# Changing an antibody Fv against a RelE/ParE family toxin

The starting design is an antibody Fv that sits across helices and strands of its target, a type II toxin-antitoxin system RelE/ParE family toxin from Bacteroidota. All structures and binding effects described here are computed, not measured.

Target sequence: MVEVIWTKKALGQLERAVKYIQDEQGTSYAKIVLNKILDSTELLENHPNIGTIEPLLKHKKSEYRFLVVWSYKIIYRMTKSKVVISRVFHTSRDPKKLKGI

Starting design: VH: QVQLVQSGAEVKKPGASVKVSCKASGYGLFGAVINWMRQAPGQGLEWMGWILFINERTKYADKFQGRVTFTLDTSISTAYMELSRLRSDDTAVYYCARSEFNNPSLLDYWGQGTLVTVSS VL: DVVMTQSPLSLPVTLGQPASISCRSSQSVVSAPGDTMLHWYLQKPGQSPQLLIYKVSNRASGVPDRFSGSGSGTDFTLKISRVEAEDVGVYYCMQSLNGRGTFGQGTKLEIK

Predicted starting complex, target first:
Amino acid sequence: MVEVIWTKKALGQLERAVKYIQDEQGTSYAKIVLNKILDSTELLENHPNIGTIEPLLKHKKSEYRFLVVWSYKIIYRMTKSKVVISRVFHTSRDPKKLKGI
Amino acid sequence: QVQLVQSGAEVKKPGASVKVSCKASGYGLFGAVINWMRQAPGQGLEWMGWILFINERTKYADKFQGRVTFTLDTSISTAYMELSRLRSDDTAVYYCARSEFNNPSLLDYWGQGTLVTVSS
Amino acid sequence: DVVMTQSPLSLPVTLGQPASISCRSSQSVVSAPGDTMLHWYLQKPGQSPQLLIYKVSNRASGVPDRFSGSGSGTDFTLKISRVEAEDVGVYYCMQSLNGRGTFGQGTKLEIK
């Protein structure tokens, strides 16, 4: 079992995504999407390898993987004892969202 | 800077309920966790549980499970603690305190406290 | 439930002298990733508690370096190298393993 932690950037991206969904589709739907994202990342605590290896980050020293939760891509990496949620963005967004990871 | 401002003192009769508010201000509230503690007169601190701002999920100390409810009004950045079926030994100062999402019980900012007196 | 036991419960100290407060947990407070979830708080007279030390030995922002924490296993210690008048109050250890909190009984530090 590993600890799942969120970077400041990933939490900020999640907050902006939730706000966008609220504005476009209402608070009830935004809460459903938010909870689905949180529940999916919680599964990584016991199943850290269920995400797909991120091909755009194969050059990195840490292994990066991702989950897709509806229209959102969630990038994470593993250390010995932690899963670090590193990015959250809409799947229609440019791969440049991985810049600086 | 983060500030937590609690509602004023309350006097209640046994069997009633009390609802204490905790208004949070400052940055970073999306990832904030609001913990609740109490301190009976002349006694030590007792942890009651927490609520997440992000999705309103809660964790309650076993002693209070079934009597306490934590809620949020995110539009005004305010957390609430409601304790029901009050007894005289619920007389205490009730505190809210903030922690962060990754460390939900590490309490880095505290409210000023709210005295709740339960007497017949 | 994890029980936290402090000693002494009352600690009169001469100004300028060292002070030491012990805290013992009834079981390990080490998380699955390996962090030791043991913290220290100070409640000065008439004030809300404030964080002093987190995860055994890390001083919170603004805490003077005369405060230090140490320990391992189930035994932990808070030390004040030279007690000042502003250090008067009640000191609490607290564990936070698995997001569930438990406080020790408190140690009241007074200047004699």

Residues are numbered sequentially along each chain, not by an antibody scheme.

On the helical side, VH Phe30 in CDR-H1 rests against target Leu14 and Glu15. In CDR-H2, VH Ile54 covers target Leu34 and Leu38, while VH Asn55 touches that same Leu38 and hydrogen-bonds to target Asn35. Salt bridges join VH Glu56 to target Lys31, and VH Arg57 to target Asp39 and Glu42.

CDR-H3 reaches the strands. VH Phe101 lies against target Trp6 and Leu11, and VH Asn102 contacts target Ile5 while hydrogen-bonding to the backbone of Trp6. In CDR-L1, VL Pro33 meets target Glu3, with the like-charged VL Asp35 nearby.

Each mutant is built on the best design so far, called the baseline, and compared with it.

## VH p.Asn102Leu

VH p.Asn102Leu gives a large predicted loss and is dropped. Asparagine touches target Ile5 and bonds to the backbone of target Trp6, whereas the leucine mutant cannot be placed reliably. Leucine is similar in size but has no polar group, so it probably leaves the target strand without a hydrogen-bond partner.

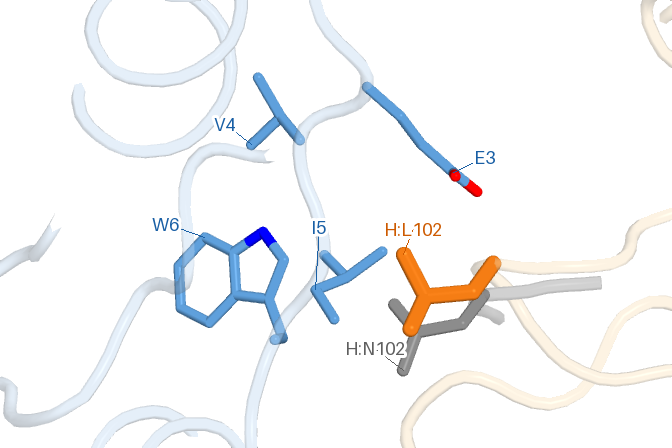
VH p.Asn102Leu is overlaid on the baseline pose, with the old side chain gray, the new one orange, and target Glu3, Val4, Ile5 and Trp6 blue. In every panel, a dashed line is a polar contact in that particular model; the text follows the consensus of the predictions, so the two can differ.

## VH p.Asn103Tyr

With VH p.Asn103Tyr, the Fv is more likely to bind, by the model, and this mutant becomes the baseline. Asparagine at this CDR-H3 position has no consistent target contact, and tyrosine only grazes target Glu3. The ring may cover a little more surface or steady the loop, but so light a contact explains little.

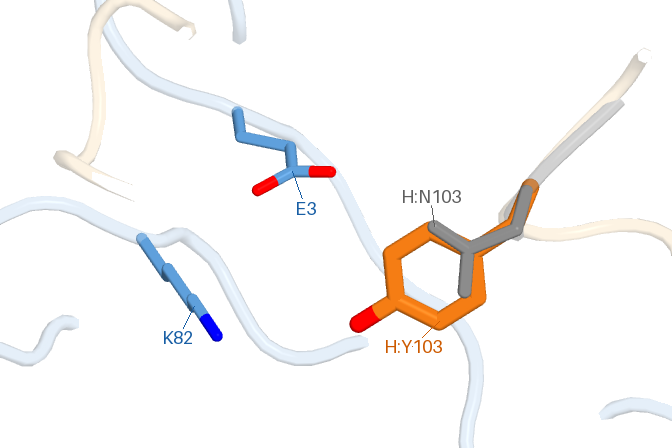
VH p.Asn103Tyr is shown with target Glu3 and Lys82.

## VH p.Asn55Gln

VH p.Asn55Gln is predicted to destabilize the complex, so asparagine stays. Glutamine still touches target Asn35 but no longer hydrogen-bonds to it. VH Arg57 picks up hydrogen bonds to that residue and a contact with target Leu38, while VH Ile54 loses its own contact with Leu38. The extra methylene seems to displace the amide and disturb the neighbouring packing.

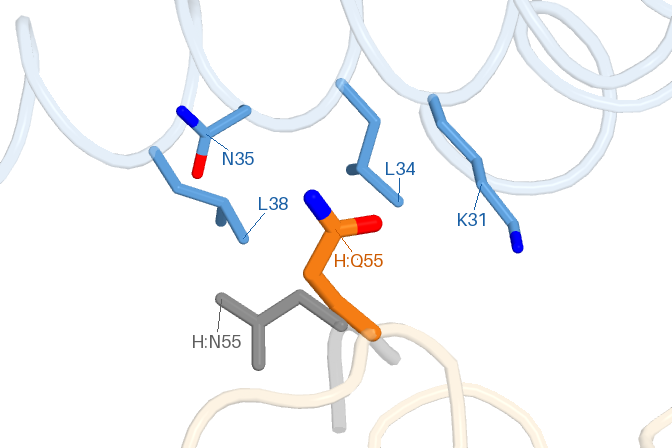
VH p.Asn55Gln appears beside target Lys31, Leu34, Asn35 and Leu38.

## VH p.Asp108Glu

VH p.Asp108Glu brings a predicted gain and joins VH Tyr103 in the baseline. Neither acid makes a lasting contact with the target, so the interface does not explain the result. An indirect effect on the shape of CDR-H3 is possible.

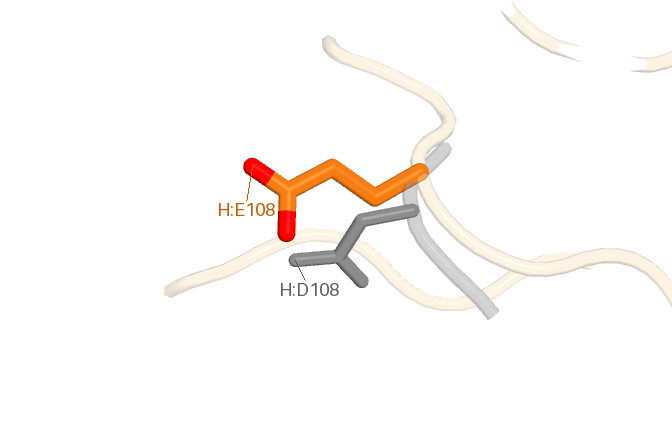
VH p.Asp108Glu is shown with no target residue near enough to draw.

## VH p.Phe30Ser

The VH p.Phe30Ser mutant is far less likely to bind, by the model, and is set aside. Phenylalanine lies against target Leu14 and Glu15, but with serine no dependable binding arrangement emerges. A small polar side chain presumably cannot replace the ring's cover of the leucine and the glutamate's hydrocarbon stem.

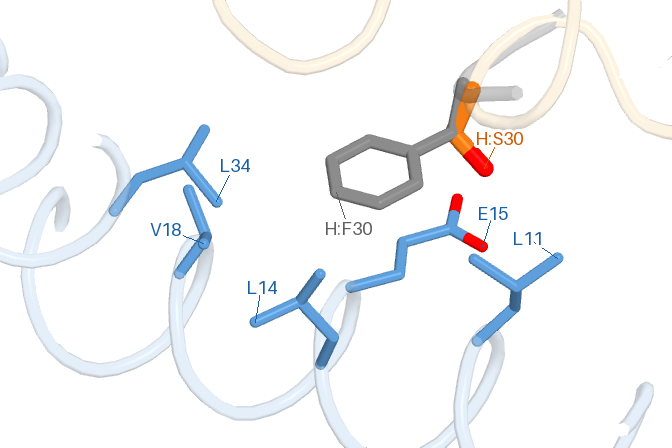
VH p.Phe30Ser is drawn among target Leu11, Leu14, Glu15, Val18 and Leu34.

## VL p.Ser31Asp

For VL p.Ser31Asp the outcome is a predicted loss, and the baseline stands. Serine only brushes target Glu3, while aspartate puts a negative charge beside it. Repulsion is the likely cost, especially since this loop already carries VL Asp35.

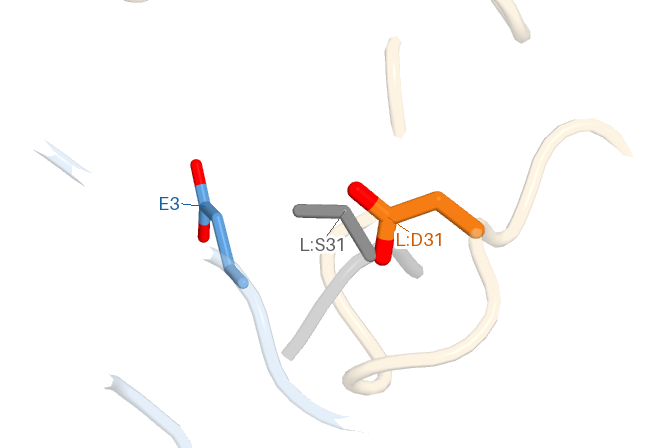
VL p.Ser31Asp appears next to target Glu3.

## VH p.Phe101Leu

VH p.Phe101Leu makes binding less likely, by the model, and is not kept. In the baseline, the ring fits against target Trp6, Leu11 and Leu38. Leucine merely skims Trp6 and Leu11, although VH Asn55 gains contact with Leu38. Hydrophobicity alone appears insufficient here: spanning strand and helices probably takes the reach and flat face of the ring.

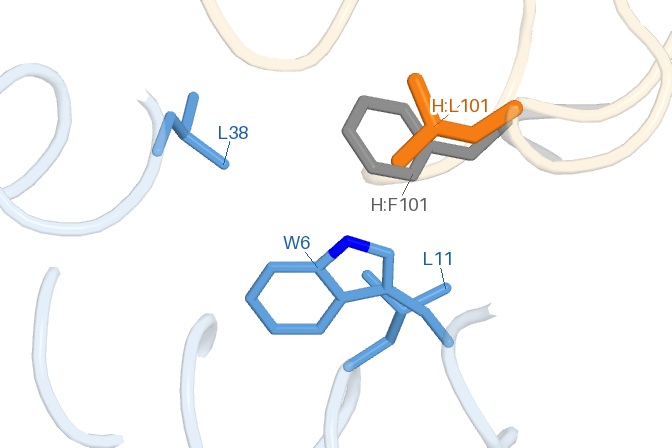
VH p.Phe101Leu is shown with target Trp6, Leu11 and Leu38.

## VH p.Ile54Asn

VH p.Ile54Asn is predicted to destabilize the complex severely, so isoleucine remains. It sits against target Leu34 and Leu38, whereas the model finds no convincing placement for the mutant. Leucine side chains offer an amide no hydrogen bonds, which likely makes asparagine costly to bury there.

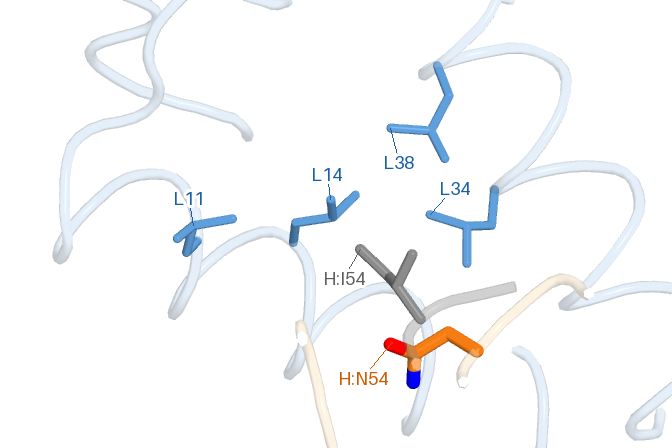
VH p.Ile54Asn is drawn with target Leu11, Leu14, Leu34 and Leu38.

## VH p.Phe30Tyr

VH p.Phe30Tyr produces a large predicted loss and is discarded. Tyrosine keeps the contacts with target Leu14 and Glu15, while elsewhere VL Pro33 loses touch with target Ser81. These contacts hardly account for the size of the effect. The added hydroxyl may be crowded or poorly solvated, and together with the serine mutant it suggests a site suited to a nonpolar ring.

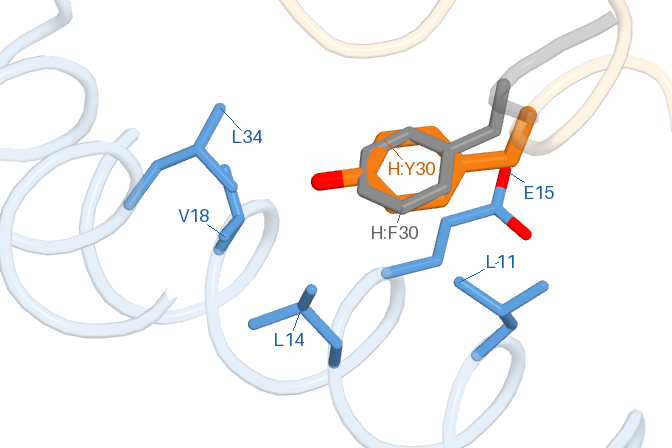
VH p.Phe30Tyr appears among target Leu11, Leu14, Glu15, Val18 and Leu34.

## VH p.Asn55Arg

With VH p.Asn55Arg, the design is much less likely to bind, by the model, and the baseline is retained. Arginine preserves the hydrogen bond to target Asn35, touches target Leu38 and forms salt bridges with target Asp39 and Glu42. VH Phe30 also reaches target Val18, while VH Arg57 trades its bridge to target Asp39 for one to Glu42.

More contacts need not mean a better design. The neighbouring arginines may compete for the same acids and, as with glutamine, a longer side chain may fit poorly here.

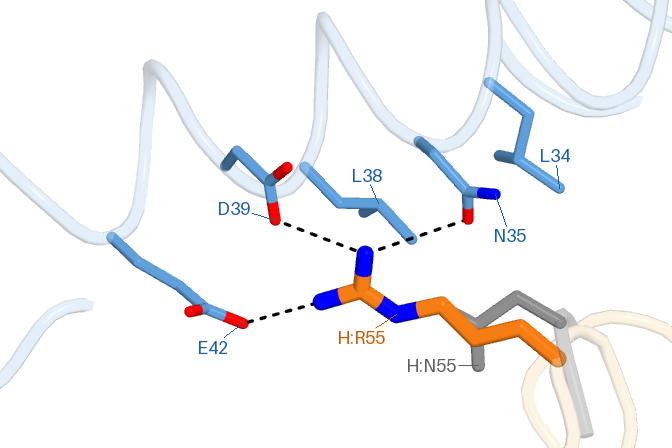
VH p.Asn55Arg is shown with target Leu34, Asn35, Leu38, Asp39 and Glu42.

## VH p.Ile54Phe

VH p.Ile54Phe is predicted to destabilize the complex greatly and is not carried forward. Like isoleucine, the ring contacts target Leu34 and Leu38. VH Glu56 gains a salt bridge to target Lys31, but VH Phe101 loses target Leu11. The extra bulk may disrupt the adjacent packing. Taken with the asparagine mutant, this suggests that both shape and hydrophobicity matter.

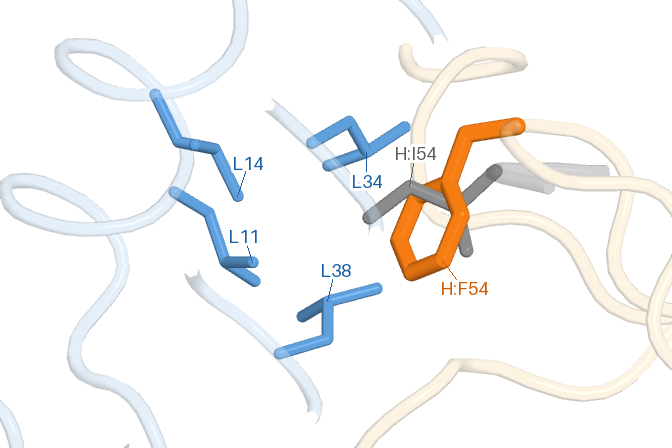
VH p.Ile54Phe appears beside target Leu11, Leu14, Leu34 and Leu38.

## VH p.Asn102Asp

VH p.Asn102Asp leads to a large predicted loss, so asparagine is kept. The baseline contacts target Ile5 and the backbone of target Trp6, but the mutant's position on the target is uncertain. Aspartate has nearly the same shape as asparagine, yet its charged side chain cannot donate a hydrogen bond. Leucine cannot either, which points to the amide's donor group as the important feature.

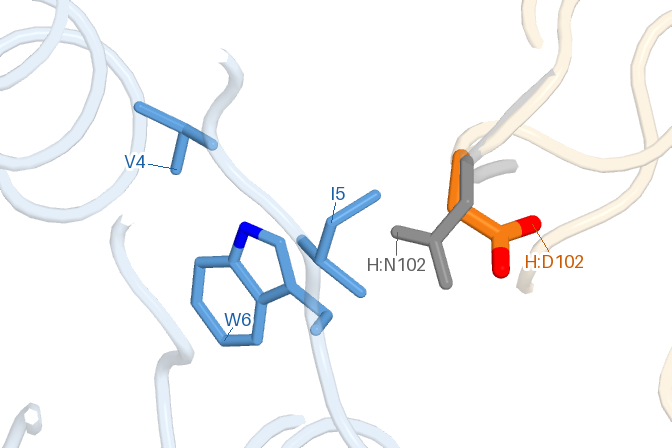
VH p.Asn102Asp is overlaid on the baseline pose beside target Val4, Ile5 and Trp6.

## VL p.Pro33Gly

VL p.Pro33Gly is predicted to stabilize the complex and enters the baseline alongside VH Tyr103 and Glu108. Proline rests against target Ser81 in the preceding baseline, whereas glycine uses its backbone to hydrogen-bond to target Glu3 and Ser81. Removing the proline ring frees a backbone NH and allows more conformations, which plausibly lets the loop settle closer.

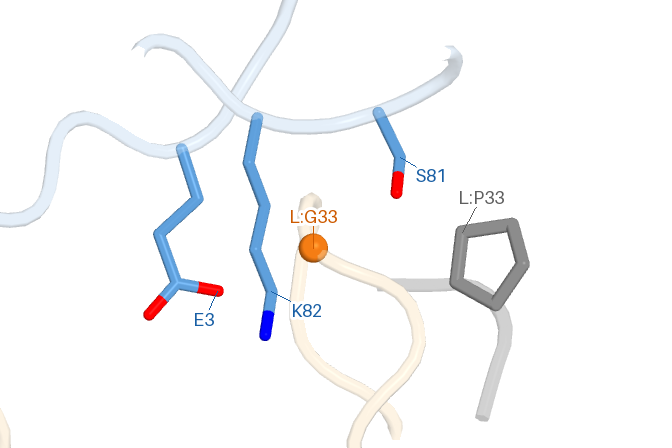
VL p.Pro33Gly is shown with the previous binder overlaid on the new pose, near target Glu3, Ser81 and Lys82.

## VH p.Asn102Asp with VL Gly33 in place

On the updated baseline, VH p.Asn102Asp again makes binding far less likely, by the model, and is dropped. Asparagine still engages target Ile5 and the backbone of target Trp6, and aspartate again yields no reliable placement. The new VL hydrogen bonds apparently cannot compensate for losing this amide.

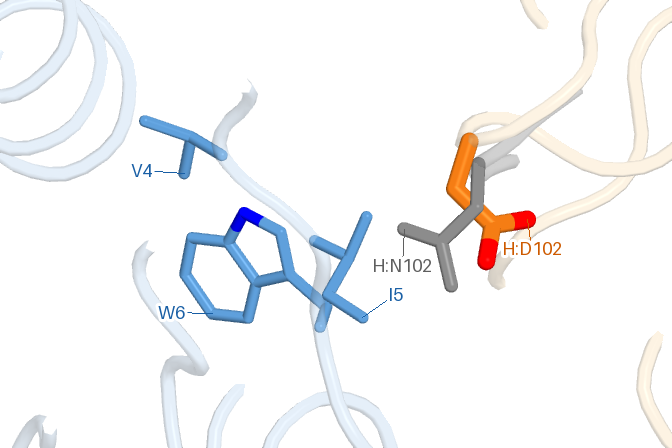
VH p.Asn102Asp is laid onto the updated baseline's pose beside target Val4, Ile5 and Trp6.

## VL p.Gly33Lys

VL p.Gly33Lys results in a large predicted loss, and glycine stays. Lysine contacts target Glu3 and forms a salt bridge with it, but approaches the like-charged target Lys82. The backbone hydrogen bonds to target Glu3 and Ser81 disappear. So do the bond from VL Ser31 to target Glu3 and the bridge from VL Asp35 to target Lys82. The new charge pair seems a poor trade for the network that glycine permits.

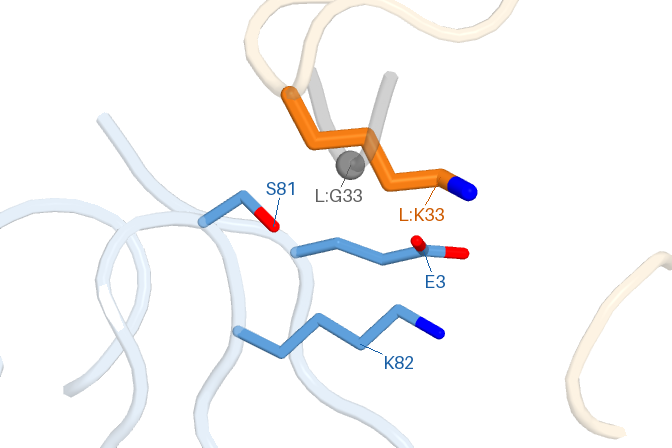
VL p.Gly33Lys is drawn with target Glu3, Ser81 and Lys82.

## The resulting design

The best design combines VH p.Asn103Tyr/p.Asp108Glu with VL p.Pro33Gly. It is far more likely to bind than the starting design, by the model, and its interface is predicted with confidence.

Final design: VH: QVQLVQSGAEVKKPGASVKVSCKASGYGLFGAVINWMRQAPGQGLEWMGWILFINERTKYADKFQGRVTFTLDTSISTAYMELSRLRSDDTAVYYCARSEFNYPSLLEYWGQGTLVTVSS VL: DVVMTQSPLSLPVTLGQPASISCRSSQSVVSAGGDTMLHWYLQKPGQSPQLLIYKVSNRASGVPDRFSGSGSGTDFTLKISRVEAEDVGVYYCMQSLNGRGTFGQGTKLEIK

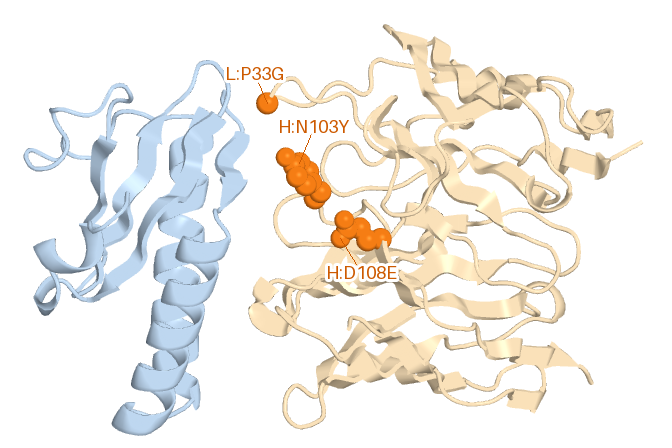
The whole final complex is shown with the target pale blue, the binder pale orange and the side chains that differ from the start as orange spheres.

## What this target wants from a binder

The predictions favor a closely fitted hydrophobic core. It comprises a nonpolar ring at VH 30 against target Leu14 and Glu15, a branched aliphatic side chain at VH 54 against target Leu34 and Leu38, and an aromatic ring at VH 101 against target Trp6 and Leu11. Around it, they favor short amides: VH Asn102 for the backbone of target Trp6, and VH Asn55 for target Asn35, beside the bridge from VH Arg57 to target Asp39.

At the edge, the model prefers glycine at VL 33, whose backbone reaches target Glu3 and Ser81, and neutral serine at VL 31. It also favors VH Tyr103 and Glu108, for reasons the contacts leave open.

The predictions argue against adding polarity to the core or resizing its side chains, lengthening VH 55, removing the donor at VH 102, and placing another acid beside target Glu3. They also disfavor new salt bridges that come at the expense of existing interactions.